Scientist: The target is the ligand-binding domain protein of an AsnC/Lrp-type transcription regulator from Asgard archaea. Its site combines beta strands with neighboring loops.

Target sequence: MHSQVTVQKESITKMTQAAYILLNVQSGMLEKVQEGLNDIAEVTEVYAVYGIYDLIVKIEFDTMDELKNQVLNNNIIVEGVKNSMTMICVN

Starting minibinder: SIVIEETKELIKEAKEILKKEKVSEEEFKKFARKILSKLSGYEDEEQVFKLANTLRALLKMKDIENQFRKKMLKDAIAQLKEFLKYAEENN

Here is the predicted structure of the unmutated complex.
């Protein structure tokens, strides 16, 4: 659990659960997707990677319902995202 | 060539690891570091560079559930197979 440098999100202050979301984005959409991710309170880290995946996103949340809302309501999976994989962290 | 044989052995080892019901974080990271070591001389090849960048990013992740570690191994195998195909076709 490290610093929240990319996006300053202060809504979660107690016991924090985390997940990593790996994204592939459509050609030319990387900046737009990154900008959208920076607007999400639960997103604590966003890294662009020149790899099998284009972005690695760390999200911190209090409940699994919060994670599901972010993923299922397409707050993370927005226009420009080709596919994603969510990897939940354990305690 | 040596890289073709090393890549085949890495794929074989990864498949053996996947047969286990549980893949520990330490075992996953040890194998990821082995891939990086074995392919370090070939990062000027695009496919190896992308795999290496992905693995270095995955090594920074912590506390991922077992099912996701197995998924990450499967993704690594797929990339190793793509590199193997490229290497065999260009020899």
């Amino acid at each position: 659990m490290h610093s929240q440098v990319t996006v300053q999100k202060e809504s979660i202050t107690k016991m924090t659960q985390a997940a990593y979301i790996l994204l592939n984005v459509q050609s030319g959409m990387l900046e737009k997707v990154q900008e959208g991710l920076n607007d999400i309170a639960e997103v604590t880290e966003v890294y662009a990677v020149y790899g099998i995946y284009d972005l690695i996103v760390k999200i911190e949340f209090d409940t699994m319902d919060e994670l599901k809302n972010q993923v299922l309501n397409n707050n993370i999976i927005v226009e420009g995202v080709k596919n994603s994989m969510t990897m939940i962290c354990v305690n | 060539s040596i890289v073709i044989e090393e890549t085949k052995e890495l794929i074989k080892e990864a498949k053996e690891i996947l047969k286990k019901e549980k893949v520990s974080e330490e075992e996953f990271k040890k194998f990821a570091r082995k891939i990086l070591s074995k392919l370090s001389g070939y990062e000027d090849e695009e496919q190896v560079f992308k795999l290496a960048n992905t693995l270095r990013a995955l090594l920074k992740m912590k506390d991922i559930e077992n099912q996701f570690r197995k998924k990450m191994l499967k993704d690594a195998i797929a990339q190793l197979k793509e590199f193997l195909k490229y290497a065999e076709e260009n020899n």

How do they meet?

Colleague: Every structure and outcome here is computed rather than measured. Binder helix 3 lies along the target's Y50, G51 and I52 loop. The binder's following loop and helix 4 reach target Y20, M87 and V90. Each variant builds on the best design so far, the baseline.

Scientist: What does E6I/F49Q/D63N do? Binder E6 has no steady target contact, F49 rests on target Y50, and D63 pairs backbones with target V90.

Colleague: It ranks far better and becomes the baseline. Q49 and N63 keep those contacts, I6 makes none, and binder M72 gains target M85. Such similar contacts hardly explain the gain, and no single edit can take credit.

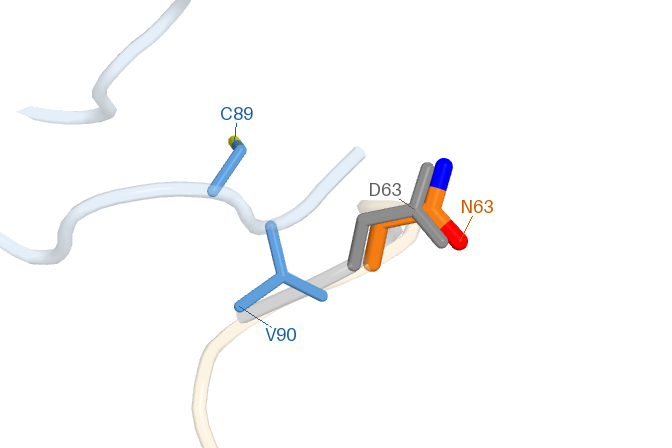
D63N beside target C89 and V90, with the old side chain gray, the new one orange and target residues blue. The close-ups each come from a single predicted structure, whose polar contacts are dashed; the discussion ignores those that don't recur across predictions.

Scientist: And K20E, in a binder loop without steady target contact?

Colleague: Predicted affinity is about level, so the baseline stays. E20 also makes no lasting contact, probably why reversing the charge matters little.

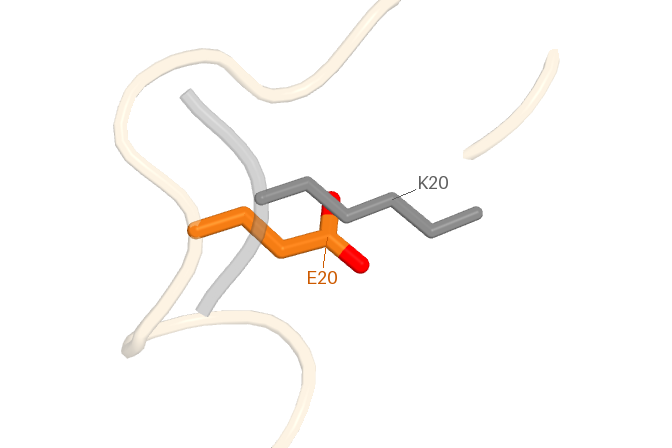
K20E, with no target residue close enough to draw.

Scientist: What about K50R/N63V/I64V? K50 touches target Y50 and G51, N63 pairs with V90, and I64 meets Y20 and M87.

Colleague: It ranks worse. In a shifted pose, R50 hydrogen-bonds to G51's backbone, V63's backbone bonds to target Y20 and K58, and V64 only grazes Y20. Lost packing and backbone pairing may outweigh the new bonds.

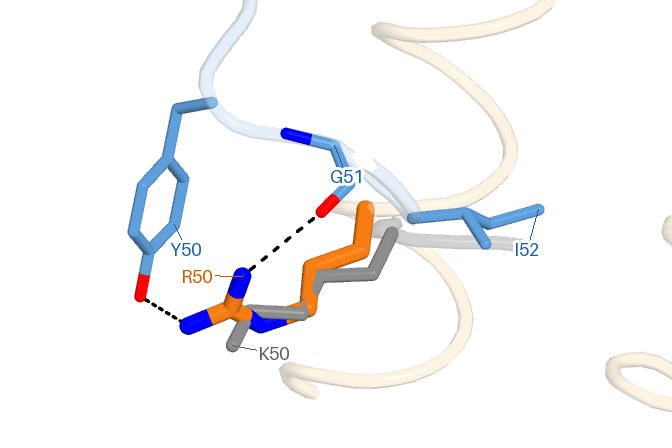
K50R beside target Y50, G51 and I52.

Scientist: Take K50E/A57L/E65A. K50 touches the Y50 loop, A57 grazes target Y47 and I56, and E65 pairs backbones with target I88 and touches V90.

Colleague: Predicted affinity falls sharply. L57 fits against target Y47, V49 and I56, but E50 keeps only G51 and A65 only V90. Losing the Y50 and I88 contacts may cost more than leucine adds.

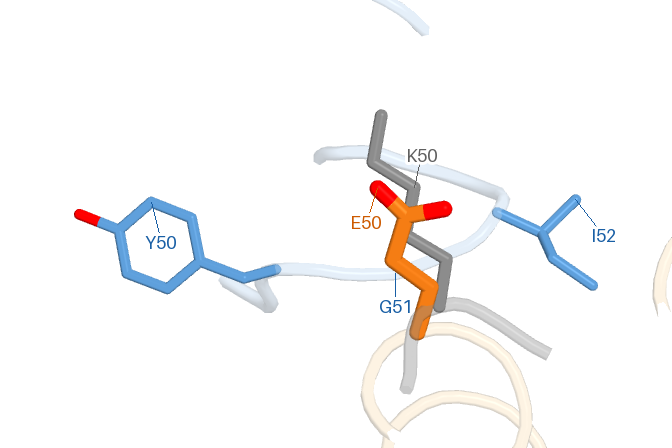
K50E beside target Y50, G51 and I52.

Scientist: How about K62L? That loop lysine just brushes target Y20 and C89.

Colleague: The variant ranks worse. Leucine brushes the same residues, so contacts don't explain it; perhaps it leaves a greasy side chain exposed.

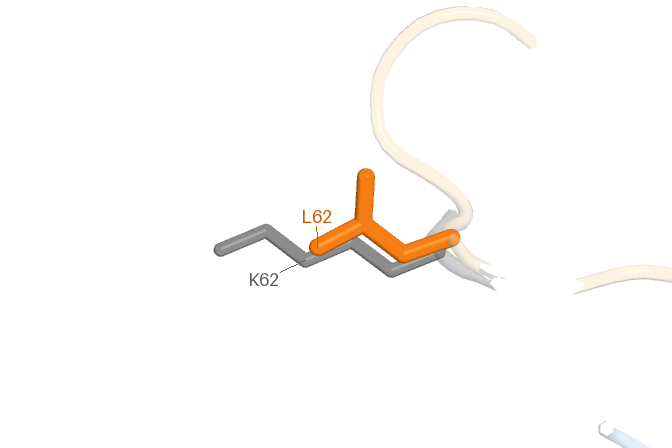
K62L, with no target residue close enough to draw.

Scientist: And I17M, in helix 1, with no steady target contact?

Colleague: Predicted affinity rises, and this becomes the baseline. M17 stays off the target, but the pose shifts: binder K50, A57 and M61 gain target I52, V49 and Y47 respectively, while E46 and Q49 leave Y50. Altered packing between the binder's helices could be responsible.

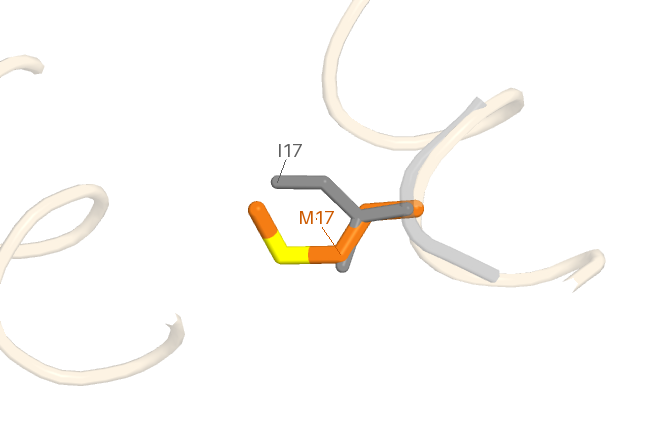
I17M, with the old binder laid onto the new pose.

Scientist: What of N53G? This helix 3 asparagine rests on target Y50 and hydrogen-bonds to its backbone.

Colleague: It ranks far worse. Glycine scarcely reaches target V49 and Y50, and the pose moves. The edit probably removes an anchoring bond, and glycine may also loosen the helix.

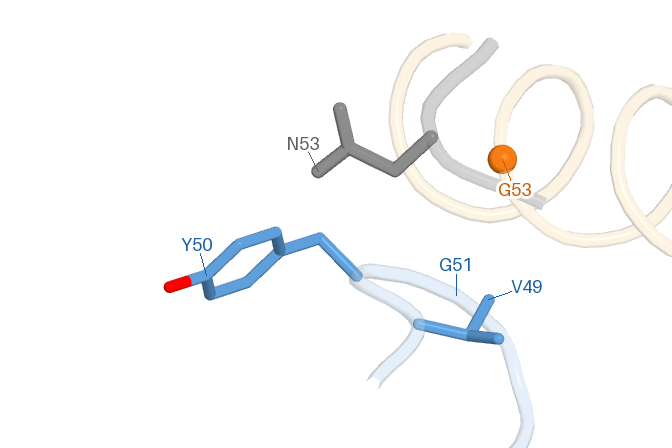
N53G beside target V49, Y50 and G51.

Scientist: Consider L51Q/N63E. L51 grazes target I52, and N63's backbone now bonds to target K58.

Colleague: The ranking is essentially unchanged, and the baseline stays. Q51 has no steady contact, while E63 keeps the bond, plausibly because a backbone bond needs no particular side chain.

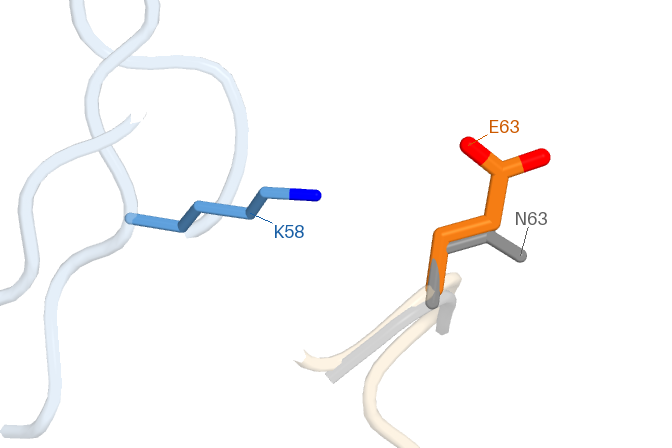
N63E beside target K58.

Scientist: And L51V/N53Q/K62A? L51 brushes target I52, N53 bonds to Y50's backbone, and K62's backbone bonds to K58.

Colleague: Predicted affinity falls steeply, and no reliable pose emerges. Glutamine's extra length might misplace the amide, but the edits cannot be separated.

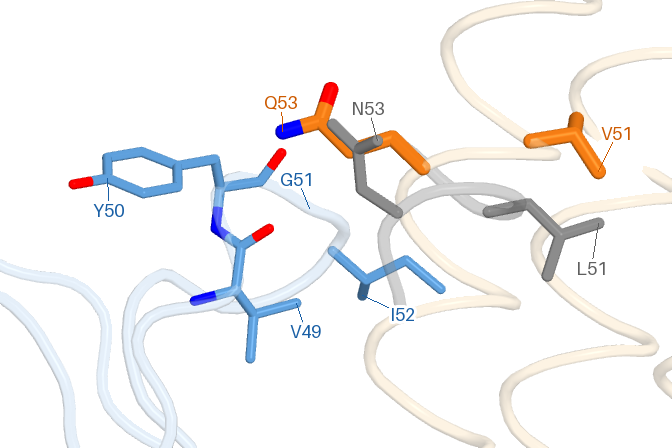
N53Q and L51V laid onto the earlier pose, beside target V49, Y50, G51 and I52.

Scientist: What about L51F/T54V/K71E? L51 grazes target I52, T54 bonds to I52's backbone, and K71 lies against target M85 and M87.

Colleague: This ranks far worse, with the binder's placement uncertain. Valine lacks threonine's bonding hydroxyl, a plausible cause, though the other edits may contribute.

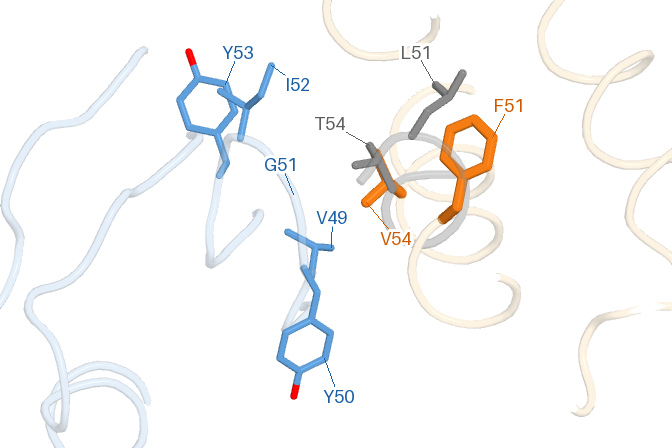
T54V and L51F beside target V49 through Y53.

Scientist: How does L51F/N53S/Q67M fare? L51 and N53 meet that same target loop, while Q67 touches target C89 and bonds to V90's backbone.

Colleague: Predicted affinity falls. F51 still grazes I52, S53 bonds to the target backbone at V49 and Y50, and M67 meets M87 and C89 without the V90 bond. Serine may replace asparagine only partly, or the lost bond may matter.

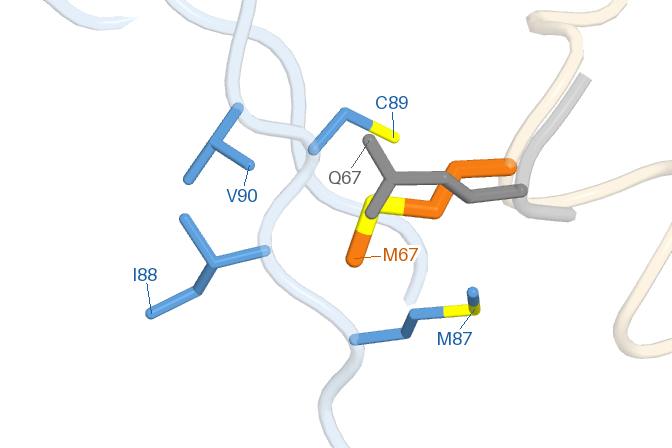
Q67M beside target M87, I88, C89 and V90.

Scientist: And I64S/K71H? I64 now only brushes target Y20, and K71 lies on M85 and M87.

Colleague: They rank about even with the baseline, which stays. S64 still brushes Y20, and H71 keeps both methionines and bonds to target Y53. Binder F68 and M72 lose target L22, perhaps cancelling that gain.

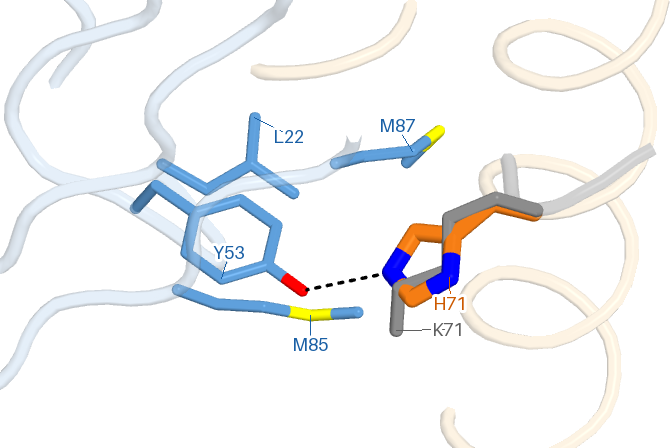
K71H beside target L22, Y53, M85 and M87.

Scientist: What about A52V, in helix 3, without steady target contact?

Colleague: It ranks worse. V52 makes no lasting contact either, yet the pose shifts, parting binder A57 from target V49 and M61 from Y47. The branched side chain may disturb the binder's own packing.

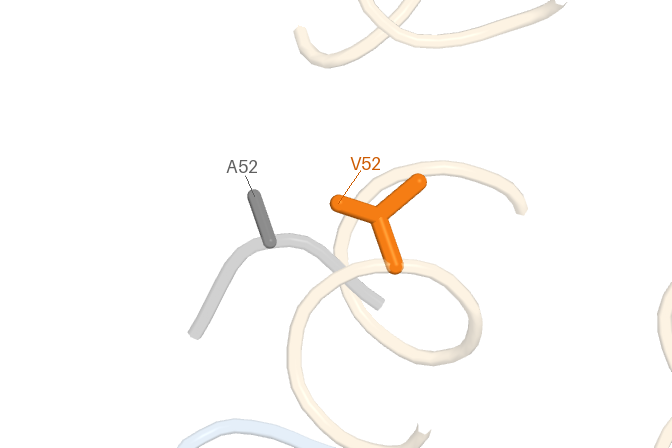
A52V, with no target residue close enough to draw.

Scientist: Take N53E/L58K/M72S. N53 bonds to target Y50, L58 grazes I56, and M72 rests on L22.

Colleague: Predicted affinity falls a long way, leaving no dependable pose. Glutamate cannot donate a hydrogen bond as asparagine can, and the other edits remove hydrophobic side chains; any could be responsible.

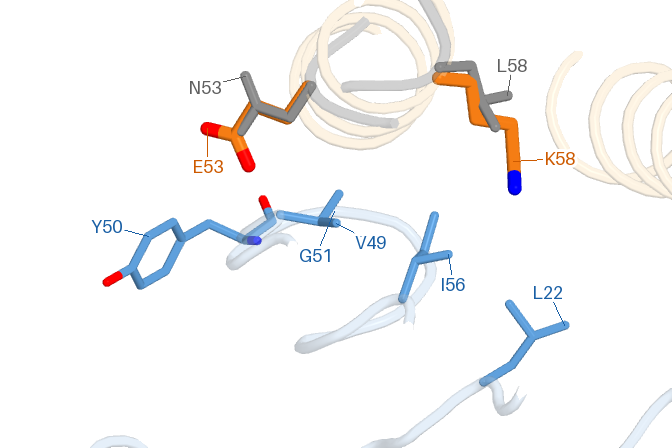
N53E and L58K laid onto the earlier pose, beside target L22, V49, Y50, G51 and I56.

Scientist: And E65L/Q67S? E65 now touches target Y20 and C89, its backbone bonding to Y20, while Q67 meets C89 and V90.

Colleague: It ranks better and becomes the baseline. L65 keeps the Y20 bond and nestles against target E10, A18 and C89. S67 touches target Q8, and its backbone bonds to E10. Binder E46 and Q49 regain Y50, though some other helix 3 packing goes. Leucine probably suits this partly nonpolar patch near an acid better than glutamate, but neither edit is isolated.

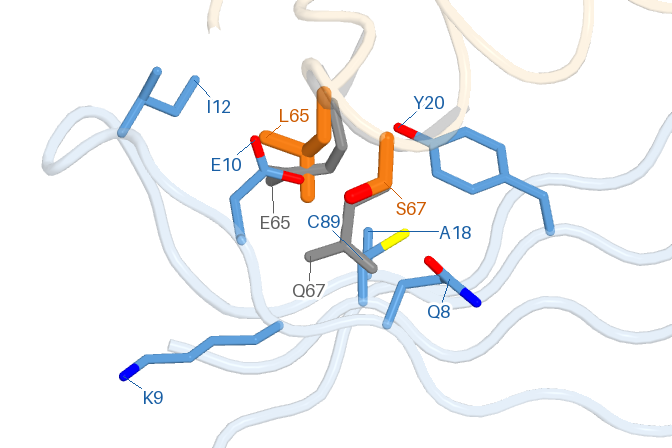
E65L and Q67S near target Q8, E10, A18, Y20 and C89, with the old binder laid onto the new pose.

Scientist: What does K71Y/D75I do in helix 4? K71 touches target M85 and M87, and D75 hydrogen-bonds to target Y53.

Colleague: Predicted affinity falls sharply. Y71 adds target L22, while I75 trades Y53 for I52, and binder E46 and Q49 lose Y50. Extra hydrophobic contact apparently cannot repay the lost hydrogen bonds.

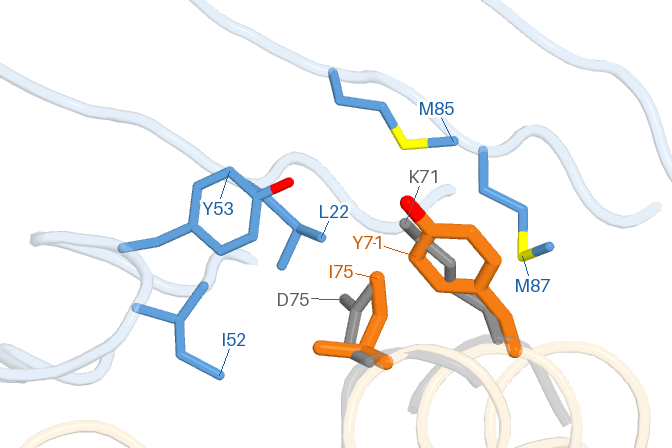
K71Y and D75I beside target L22, I52, Y53, M85 and M87.

Scientist: And N63S, where the binder's backbone bonds to target K58?

Colleague: It ranks about the same, so the baseline stays. Serine keeps that bond and adds a side-chain bond to K58, possibly offset by binder M61 and K62 losing backbone bonds to target Y47 and K58.

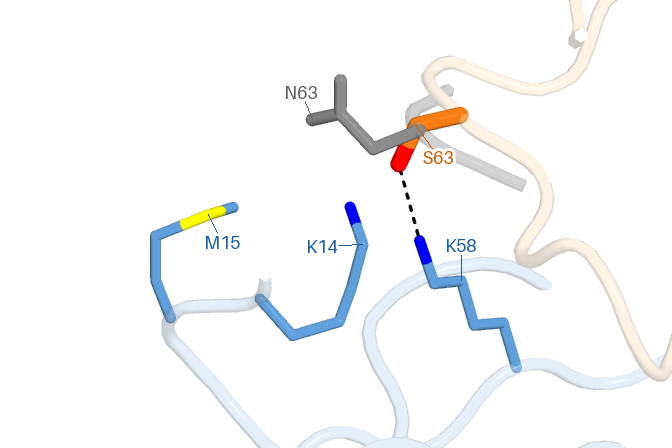
N63S beside target K14, M15 and K58.

Scientist: Which design is best overall?

Colleague: The one carrying E6I/I17M/F49Q/D63N/E65L/Q67S, which ranks far better than the start and has a confidently predicted interface.

Final sequence: SIVIEITKELIKEAKEMLKKEKVSEEEFKKFARKILSKLSGYEDEEQVQKLANTLRALLKMKNILNSFRKKMLKDAIAQLKEFLKYAEENN

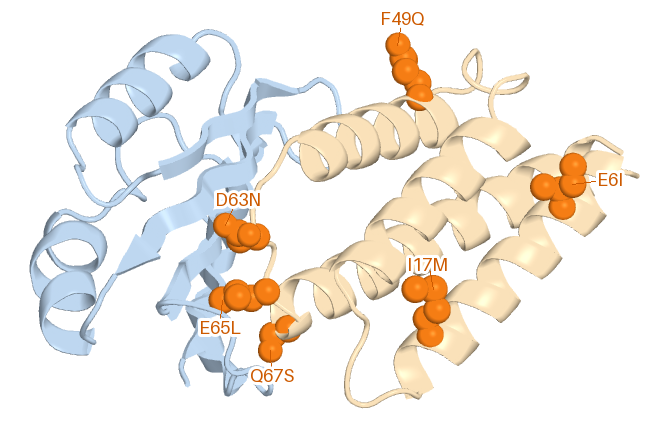
The final complex, target pale blue and binder pale orange, with side chains that differ from the start as orange spheres.

Scientist: So what does this target want?

Colleague: The predictions favor short polar side chains, binder N53 and T54, bonding to the target backbone at Y50 and I52, with E46, Q49 and K50 around Y50. The evidence is clearest for N53, which is edited alone.

In the binder's loop, they favor backbone bonds to target Y20, E45, Y47 and K58, with hydrophobic M61 and L65 alongside; position 63 accepts several polar residues. In helix 4, nonpolar F68 and M72 and the long chain of K71 cover the target's L22, M85 and M87 patch, while small S67 sits by Q8 and E10, and D75 supplies a polar partner for Y53. Away from the interface, they prefer methionine at binder position 17 and alanine at 52.

They disfavor removing N53's side chain or putting leucine at 62. Judging only from combined edits, they also disfavor replacing K50 or swapping T54 and D75 for hydrophobic residues.